Engineer: The target is a CopC domain-containing protein from Limnohabitans, possibly just one domain of it: MMRWVSWLPTPVLALGLCAPAIHVQAFELVSVQEMQASLAAAEPLSAKTAAVPGAPQIEIVYPKLDAPVASPTAIQLMFVPAASSVVRPETFKVLYGRLRIDITQRLINVAKVTAEGINVKEASLPKGTHRLLISIEDLQGRQGIKSLDFEIK

The starting design is a 66-residue minibinder: DRYERARRAFGPAFLIFVSQGLLRDDQYYDSFFENFLERVRDLGFDSEEEARAMFEALYEEYKSLQ

Here is the predicted structure of the unmutated complex.
Amino acid sequence: MMRWVSWLPTPVLALGLCAPAIHVQAFELVSVQEMQASLAAAEPLSAKTAAVPGAPQIEIVYPKLDAPVASPTAIQLMFVPAASSVVRPETFKVLYGRLRIDITQRLINVAKVTAEGINVKEASLPKGTHRLLISIEDLQGRQGIKSLDFEIK
Amino acid sequence: DRYERARRAFGPAFLIFVSQGLLRDDQYYDSFFENFLERVRDLGFDSEEEARAMFEALYEEYKSLQ
């Protein structure tokens, strides 16, 4: 009769138990310092949005612009291309305030940009006045631009 | 005096940027300088070099106030 030496098992294969947890949480979109610096900066002299015929439209679903907004807030944008046109999601860009600080990466780190838009569930901003300049292109290189001014209570 | 006009227009911004140490970061420095440069062209500056010299003089002035 063979006797087996009782080897306690090799380390448990726990690799299948270490699935990464995906969690969604509020993130700081801009700092108090960025807001204050932007508000103190000079208004750009030639900051006009010119409509390009046939460019995509950008609709702001959230935040609602009719009253001051609580923080954190959803940021939900819809891209509405002209008939027979398609949005290029990789051209998505967001500039913050009078300094035009590029904050695009902060948004795409927490949400996917698609041809239909972007949905950020909870973005934190300090109390005060904020401005976003949002842009997107279609396949023909036509740029749609939308300015969003809002107040955080 | 162009310096006084620039100080009047940008003094509040310099105060915030300097007091918060923001101009030590190249990204904020470049953003503020571009904002400054775009505006001071209405003051009659013909070169970016001259505008930068004034920007740096204002920066030094507001650092000395801290």

What is the site like?

Analyst: Every structure and outcome here is a computational prediction, with no experimental measurement behind it. The site includes a helical stretch of the target from Gln33 to Ala40, the following loop through Leu45, and a patch around Leu99, Arg100, Ile101 and Arg106. The binder meets it with its first two helices.

Engineer: The first mutant is Ile16Tyr + Leu22Asn. Ile16, in helix 1, rests on target Gln36 and Ala37, while Leu22, in a loop, grazes Ala37. What happens?

Analyst: The modelled interaction gets much weaker, and no reliable pose emerges. Tyrosine may be too bulky against the target helix, or asparagine too polar.

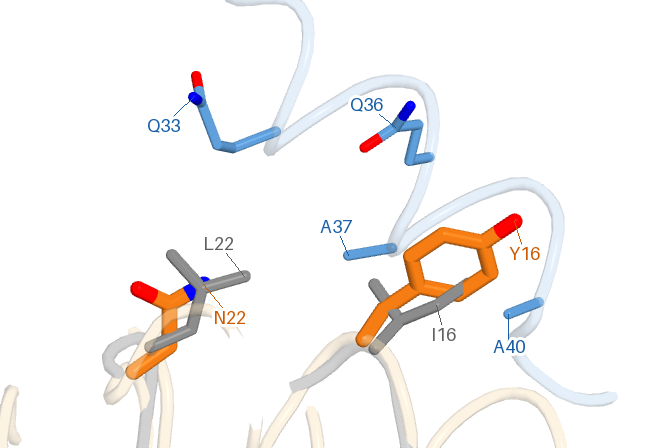
Ile16Tyr + Leu22Asn overlaid on the earlier pose near target Gln33, Gln36, Ala37 and Ala40, with old side chains gray, new ones orange and target residues blue. The close-ups each come from a single predicted structure, whose polar contacts are dashed; the text goes by what most predictions agree on, which may be fewer bonds.

Engineer: And Ala9Leu + Ala13Gly in helix 1? Ala9 has no lasting contact, and Ala13 sits against target Ala40.

Analyst: It scores far below the start and cannot be placed with confidence. Glycine removes a packing methyl group and tends to loosen helices, though the leucine could also contribute.

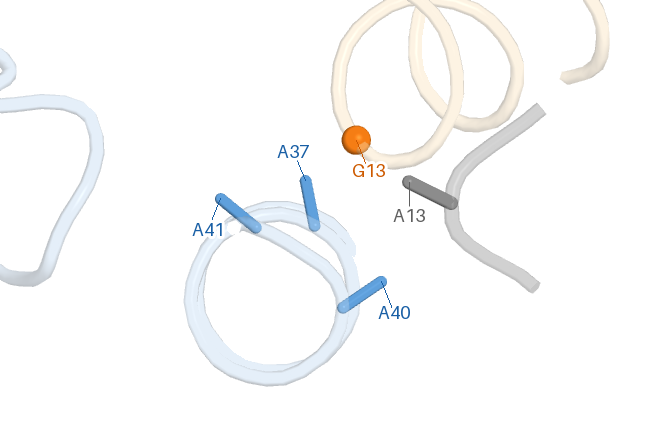
Ala13Gly beside target Ala37, Ala40 and Ala41.

Engineer: In helix 2, Asn35 hydrogen-bonds to the backbone of target Ala42 and touches Leu99. Glu38 lies against target Pro44 and forms a salt bridge with Arg100. What about Asn35Trp + Glu38Asn?

Analyst: It is far less likely to bind, by the model, and its placement is uncertain. Tryptophan cannot easily copy asparagine's compact hydrogen bond, and a neutral residue at 38 cannot form the salt bridge. Either could matter.

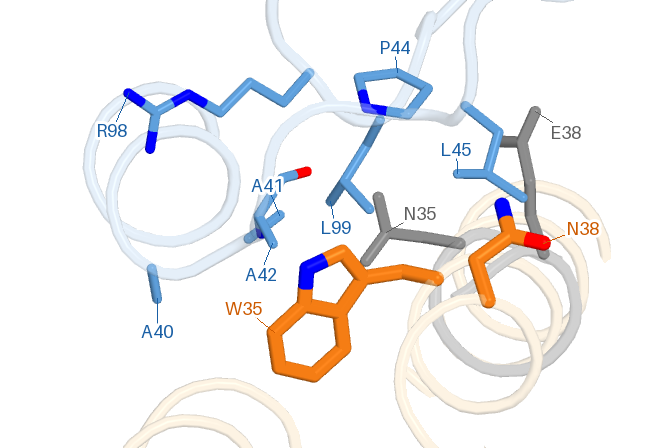
Asn35Trp + Glu38Asn near target Ala42, Pro44, Leu45 and Leu99.

Engineer: Phe10Leu + Asn35Glu changes that asparagine again, along with a helix 1 ring that leans on target Ala42. How does it fare?

Analyst: This is expected to be a much weaker binder, with no dependable pose. Leucine offers less surface, and charged glutamate cannot donate a hydrogen bond as the amide can.

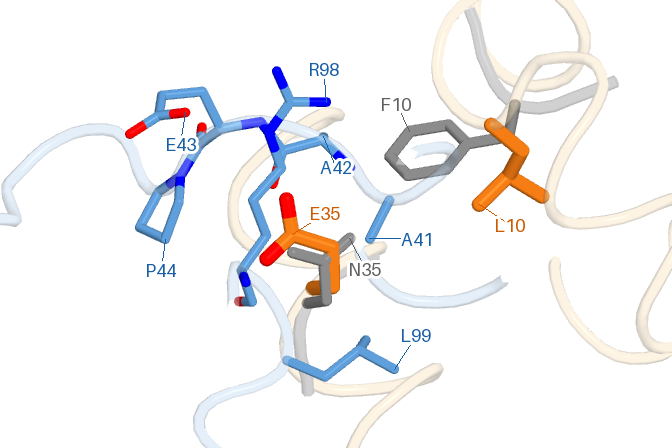
Phe10Leu + Asn35Glu overlaid on the earlier pose near target Ala42 and Leu99.

Engineer: What about Ser31Trp + Asn35Trp? Ser31, a turn before Asn35, only brushes target Leu99.

Analyst: The mutant scores far below the start, with no settled position. Two large rings on one helix face may crowd the surface around Leu99.

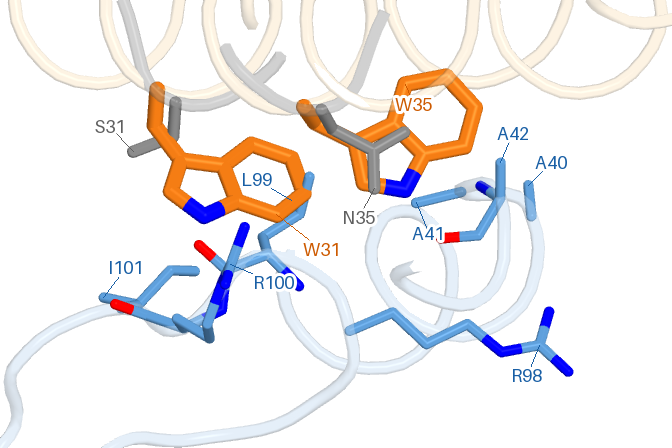
Ser31Trp + Asn35Trp overlaid on the earlier pose near target Ala42, Leu99 and Ile101.

Engineer: Phe10Met + Asn35Met puts flexible, nonpolar chains at two positions that touch target Ala42. What is the result?

Analyst: Binding is much less likely, by the model, and the pose is unresolved. Methionine can adapt its shape, but presumably cannot replace the hydrogen bond to the target backbone.

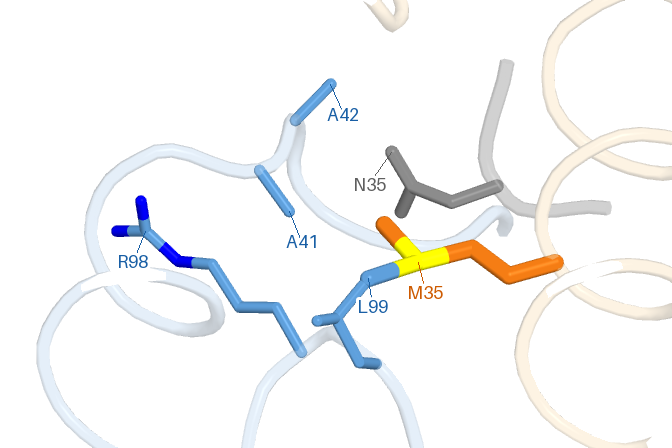
Asn35Met near target Ala41, Ala42, Arg98 and Leu99.

Engineer: And Ala13Gly + Asn35Thr, at the contacts with target Ala40 and Ala42?

Analyst: The modelled interaction is far weaker, again without a trustworthy pose. Threonine is polar but shorter, and both new residues are poor helix formers. Every replacement of Asn35 so far accompanies a loss, which suggests it matters, although each comes with a second swap.

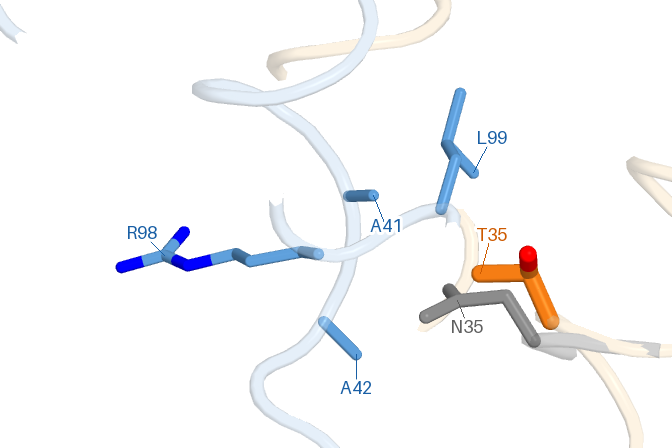
Ala13Gly's partner swap, Asn35Thr, overlaid on the earlier pose near target Ala42 and Leu99.

Engineer: Asp26Glu + Met54Val alters helices 2 and 3, where neither residue steadily touches the target. What does it do?

Analyst: It scores above the start and becomes the current lead. Neither new residue makes a steady contact, but binder Tyr28 and Ser31 now pack against target Leu99, and Gln27 against Ile101, while Glu38 leaves Pro44. Glutamate favors helices more than aspartate does, so helix 2 may sit differently, but the cause is unclear.

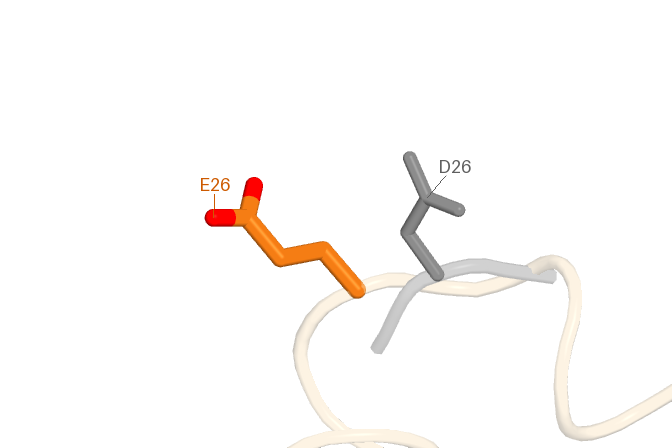
Asp26Glu, with no target residue close enough to draw.

Engineer: On that lead, what about Ser19Pro + Ser31Pro? Ser19, late in helix 1, has no stable contact, and Ser31 now rests on target Leu99.

Analyst: The modelled interaction gets much stronger, so this is the current lead, carrying all four swaps. Pro31 touches both Leu99 and Ile101, and its compact nonpolar ring plausibly suits them better than a hydroxyl does. Pro19 makes no steady contact but might reshape the end of its helix, so the credit cannot be divided. Binder Ile16 gains packing on target Gln33, Gln36 and Ala37. Meanwhile Phe10 leaves target Ala42, Phe17 leaves Leu99, and Gln20 loses its hydrogen bond to Gln36.

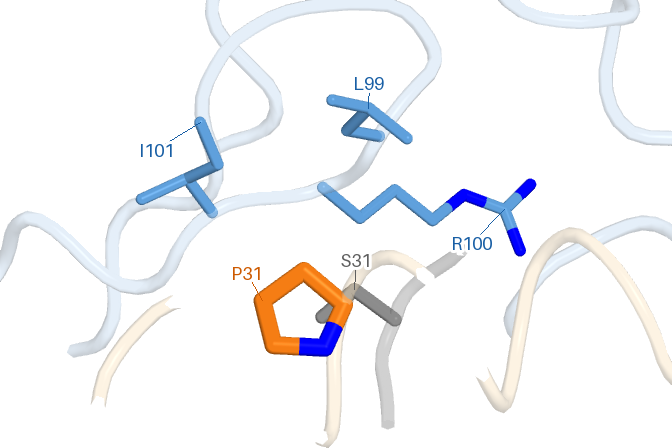
Ser31Pro beside target Leu99, Arg100 and Ile101.

Engineer: In this lead, Phe17 in helix 1 covers target Gln33, Glu34 and Ala37, and Gln27 in helix 2 hydrogen-bonds to target Arg106. How does Phe17Lys + Gln27Glu compare?

Analyst: It is expected to be a far weaker binder, and no convincing pose appears. Lysine might seem a match for Glu34, as glutamate might for Arg106, but losing the ring's broad surface may outweigh any attraction.

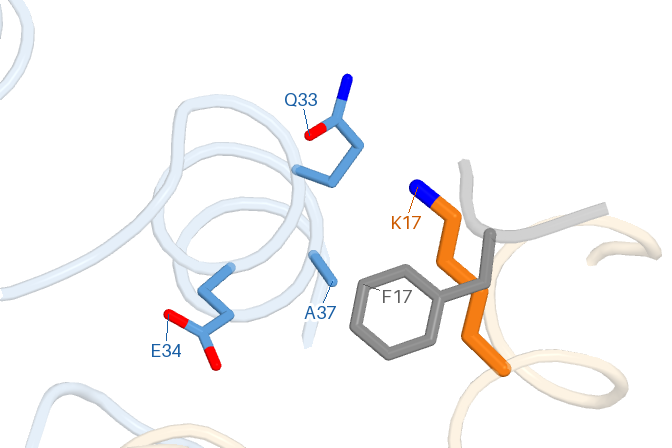
Phe17Lys overlaid on the earlier pose near target Gln33, Glu34 and Ala37.

Engineer: What about Gln27Glu + Glu38Ile? Gln27 holds target Arg106, while the lead's Glu38 touches Pro44, hydrogen-bonds to the Leu45 backbone and pairs with Arg100.

Analyst: That scores far below the current lead. Glu27 does form a salt bridge with Arg106, but lies close to the like charge of target Glu34. Ile38 packs on Ala42 and Pro44 and loses both polar links. Binder Asn35 adds packing on target Ala41 and Ala42, and Arg39 moves its hydrogen bond from the Glu43 backbone to that of Ala40. Repulsion and the lost links probably outweigh the gains.

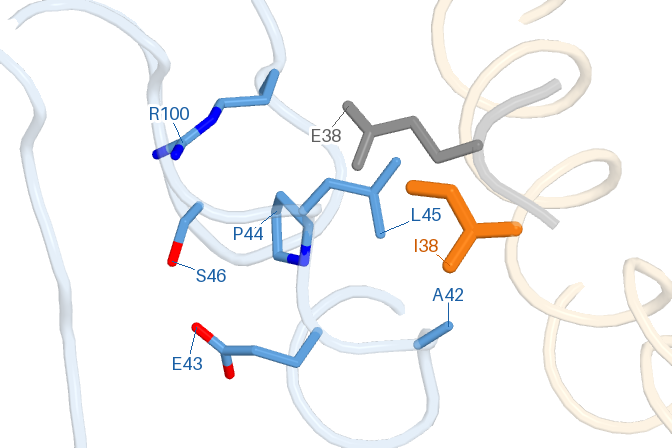
Glu38Ile near target Ala42, Pro44, Leu45 and Arg100.

Engineer: Ile16Pro + Phe17Lys changes neighbors that both lie on target Gln33 and Ala37. What follows?

Analyst: The modelled interaction weakens sharply, and the binder shifts. Pro16 has no steady contact, and Lys17 moves to target Ala40. Binder Phe14 picks up Ala40 and Ala41, and Pro19 replaces Gln20 against Gln33. The original nonpolar pair probably holds helix 1 in position, and proline may also distort it.

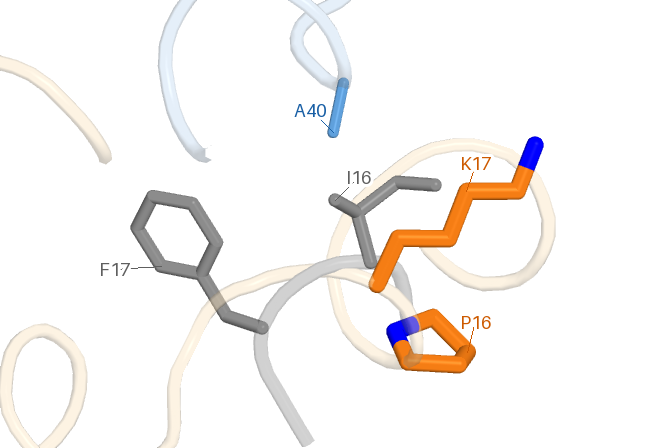
Ile16Pro + Phe17Lys near target Ala40, with the old binder overlaid on the new pose.

Engineer: And Gln27Glu + Val40Thr? Gln27 is the partner of target Arg106, and binder Val40, in helix 2, has no regular contact.

Analyst: By the model, it is far less likely to bind, and the pose is unreliable. Repulsion from target Glu34 could recur, or threonine could disturb the binder's own packing.

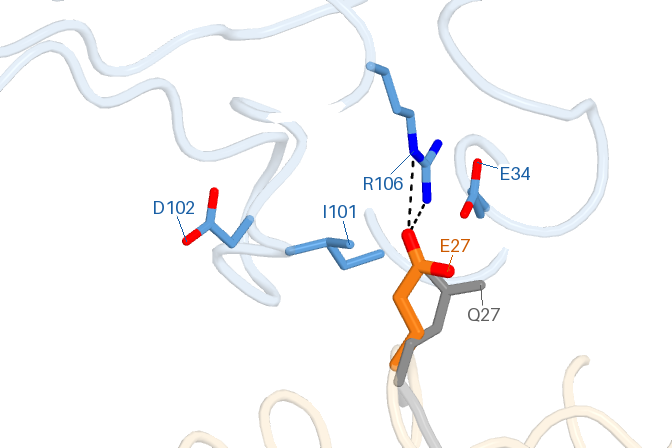
Gln27Glu near target Glu34, Ile101, Asp102 and Arg106.

Engineer: How about Gln20Pro + Pro31Ala? Gln20, in helix 1, touches target Gln33, and Pro31 lies on Leu99 and Ile101.

Analyst: A much weaker binder is expected, with no clear placement. Alanine offers less surface to that nonpolar pair, while consecutive prolines at 19 and 20 may strain the backbone.

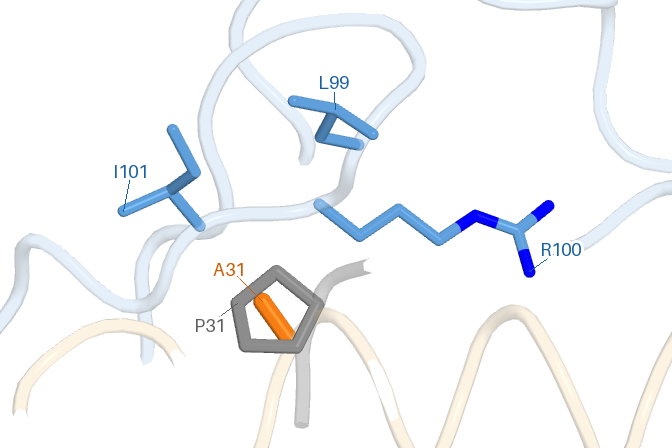
Pro31Ala beside target Leu99, Arg100 and Ile101.

Engineer: Pro12Asp + Phe17Lys pairs a helix 1 residue that skims target Ala40 with the ring over Gln33, Glu34 and Ala37. Where does it land?

Analyst: It scores far below the current lead, in a shifted pose. Asp12 makes no lasting contact, and Lys17 again goes to target Ala40. Binder Phe14 meets Ala40, Ala41 and Leu99, while Ile16, though unchanged, loses all three of its partners. This supports the idea that Phe17 positions the helix.

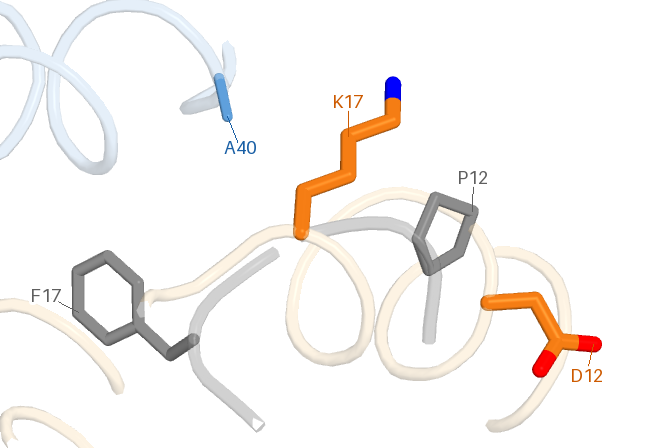
Pro12Asp + Phe17Lys near target Ala40, with the old binder overlaid on the new pose.

Engineer: What of Gly21Glu + Ser64Ala? Gly21 is in a loop and Ser64 in helix 3, neither in steady contact with the target.

Analyst: The modelled interaction gets far weaker. Both positions still lack steady contacts, yet the pose moves. Binder Ile16 leaves the target helix, Pro19 meets target Gln33, and Asn35 gains packing on Ala41 and Ala42. Direct contacts at the swapped positions cannot explain this, but glycine may permit a turn that glutamate resists.

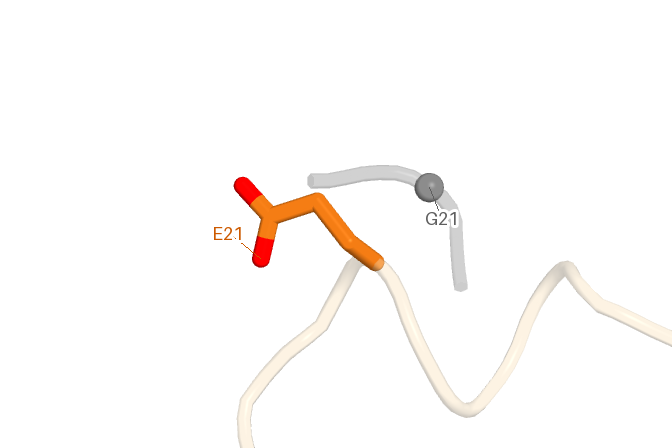
Gly21Glu, with no target residue near enough to show.

Engineer: And Pro12Lys + Gln27Leu, changing the light touch on target Ala40 and the hydrogen bond to Arg106?

Analyst: It is much less likely to bind, by the model, with no credible pose. Leucine cannot hydrogen-bond to arginine and is a poor match for charged surroundings. Losing the proline might also alter helix 1.

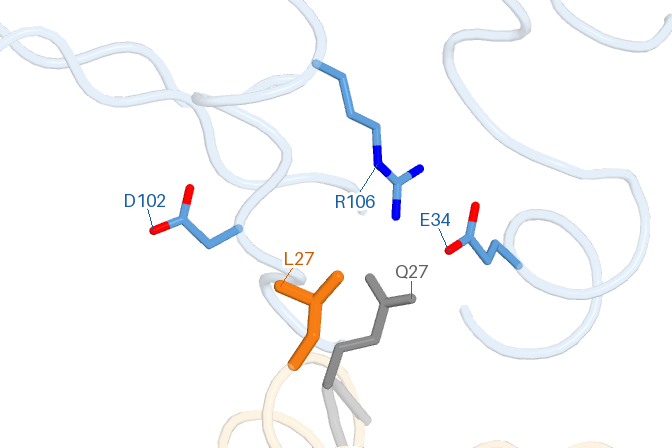
Gln27Leu near target Glu34, Asp102 and Arg106.

Engineer: In the lead, Leu22 joins Phe17 against target Gln33. What does Phe17Lys + Leu22Arg do?

Analyst: It scores far below the current lead and finds no firm position. Two nonpolar contacts give way to flexible, charged chains, which probably cover the target helix poorly.

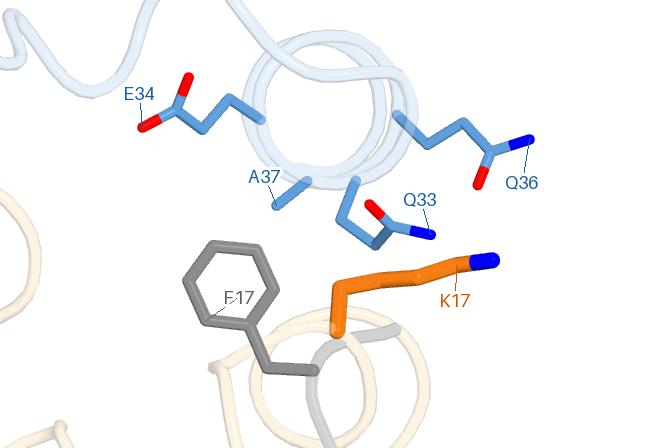
Phe17Lys overlaid on the earlier pose near target Gln33, Glu34, Gln36 and Ala37.

Engineer: What about Phe32Met + Glu38Trp in helix 2? Phe32 rests on target Leu99, and Glu38 engages Pro44, Leu45 and Arg100.

Analyst: The expectation is a far weaker binder, whose pose is in doubt. Tryptophan cannot keep the salt bridge, and methionine may cover Leu99 less well than the ring.

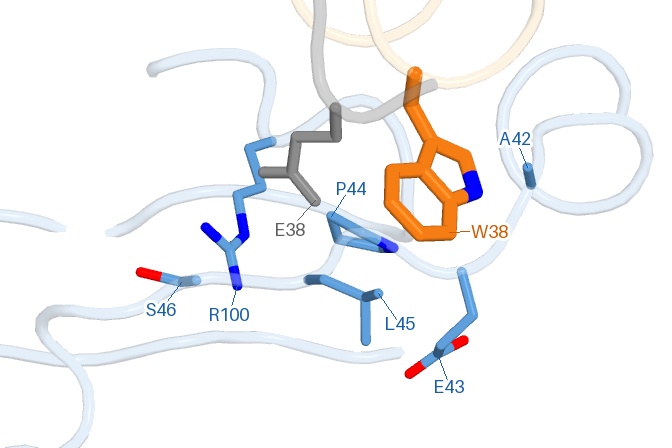
Glu38Trp near target Pro44, Leu45 and Arg100.

Engineer: Which design is best overall?

Analyst: The one carrying Ser19Pro + Asp26Glu + Ser31Pro + Met54Val. It scores far above the start and has a confidently predicted interface. Its sequence is: DRYERARRAFGPAFLIFVPQGLLRDEQYYDPFFENFLERVRDLGFDSEEEARAVFEALYEEYKSLQ

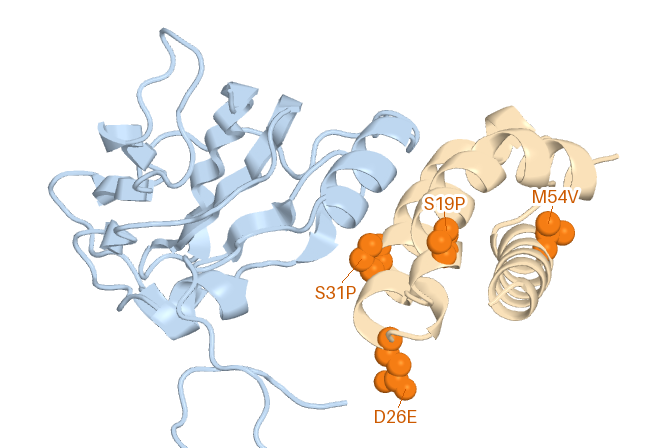
The final complex, with the target pale blue, the binder pale orange and side chains that differ from the start as orange spheres.

Engineer: So what does this target want from a binder?

Analyst: The predictions favor two nonpolar patches edged by polar links. Against the target helix, they favor a small Ala13 on Ala40, with Ile16, Phe17, Gln20 and Leu22 covering the stretch from Gln33 to Ala37. Against target Leu99 and Ile101, they favor a compact Pro31 flanked by aromatic Tyr28 and Phe32.

For the polar links, the model prefers neutral Gln27 at target Arg106, the Tyr28 hydroxyl at Glu34, and acidic Glu38 at Arg100. Binder Asn35, Glu38 and Arg39 also hydrogen-bond to the target loop's backbone at Ala42, Leu45 and Glu43, respectively.

The predictions argue against lysine at binder position 17, an acid or leucine at 27, glycine at 13, and replacing Asn35 or Glu38. The loop's Gly21 may also be worth keeping. Since every mutant carries two swaps, these preferences are inferences, best supported where different pairings give the same outcome.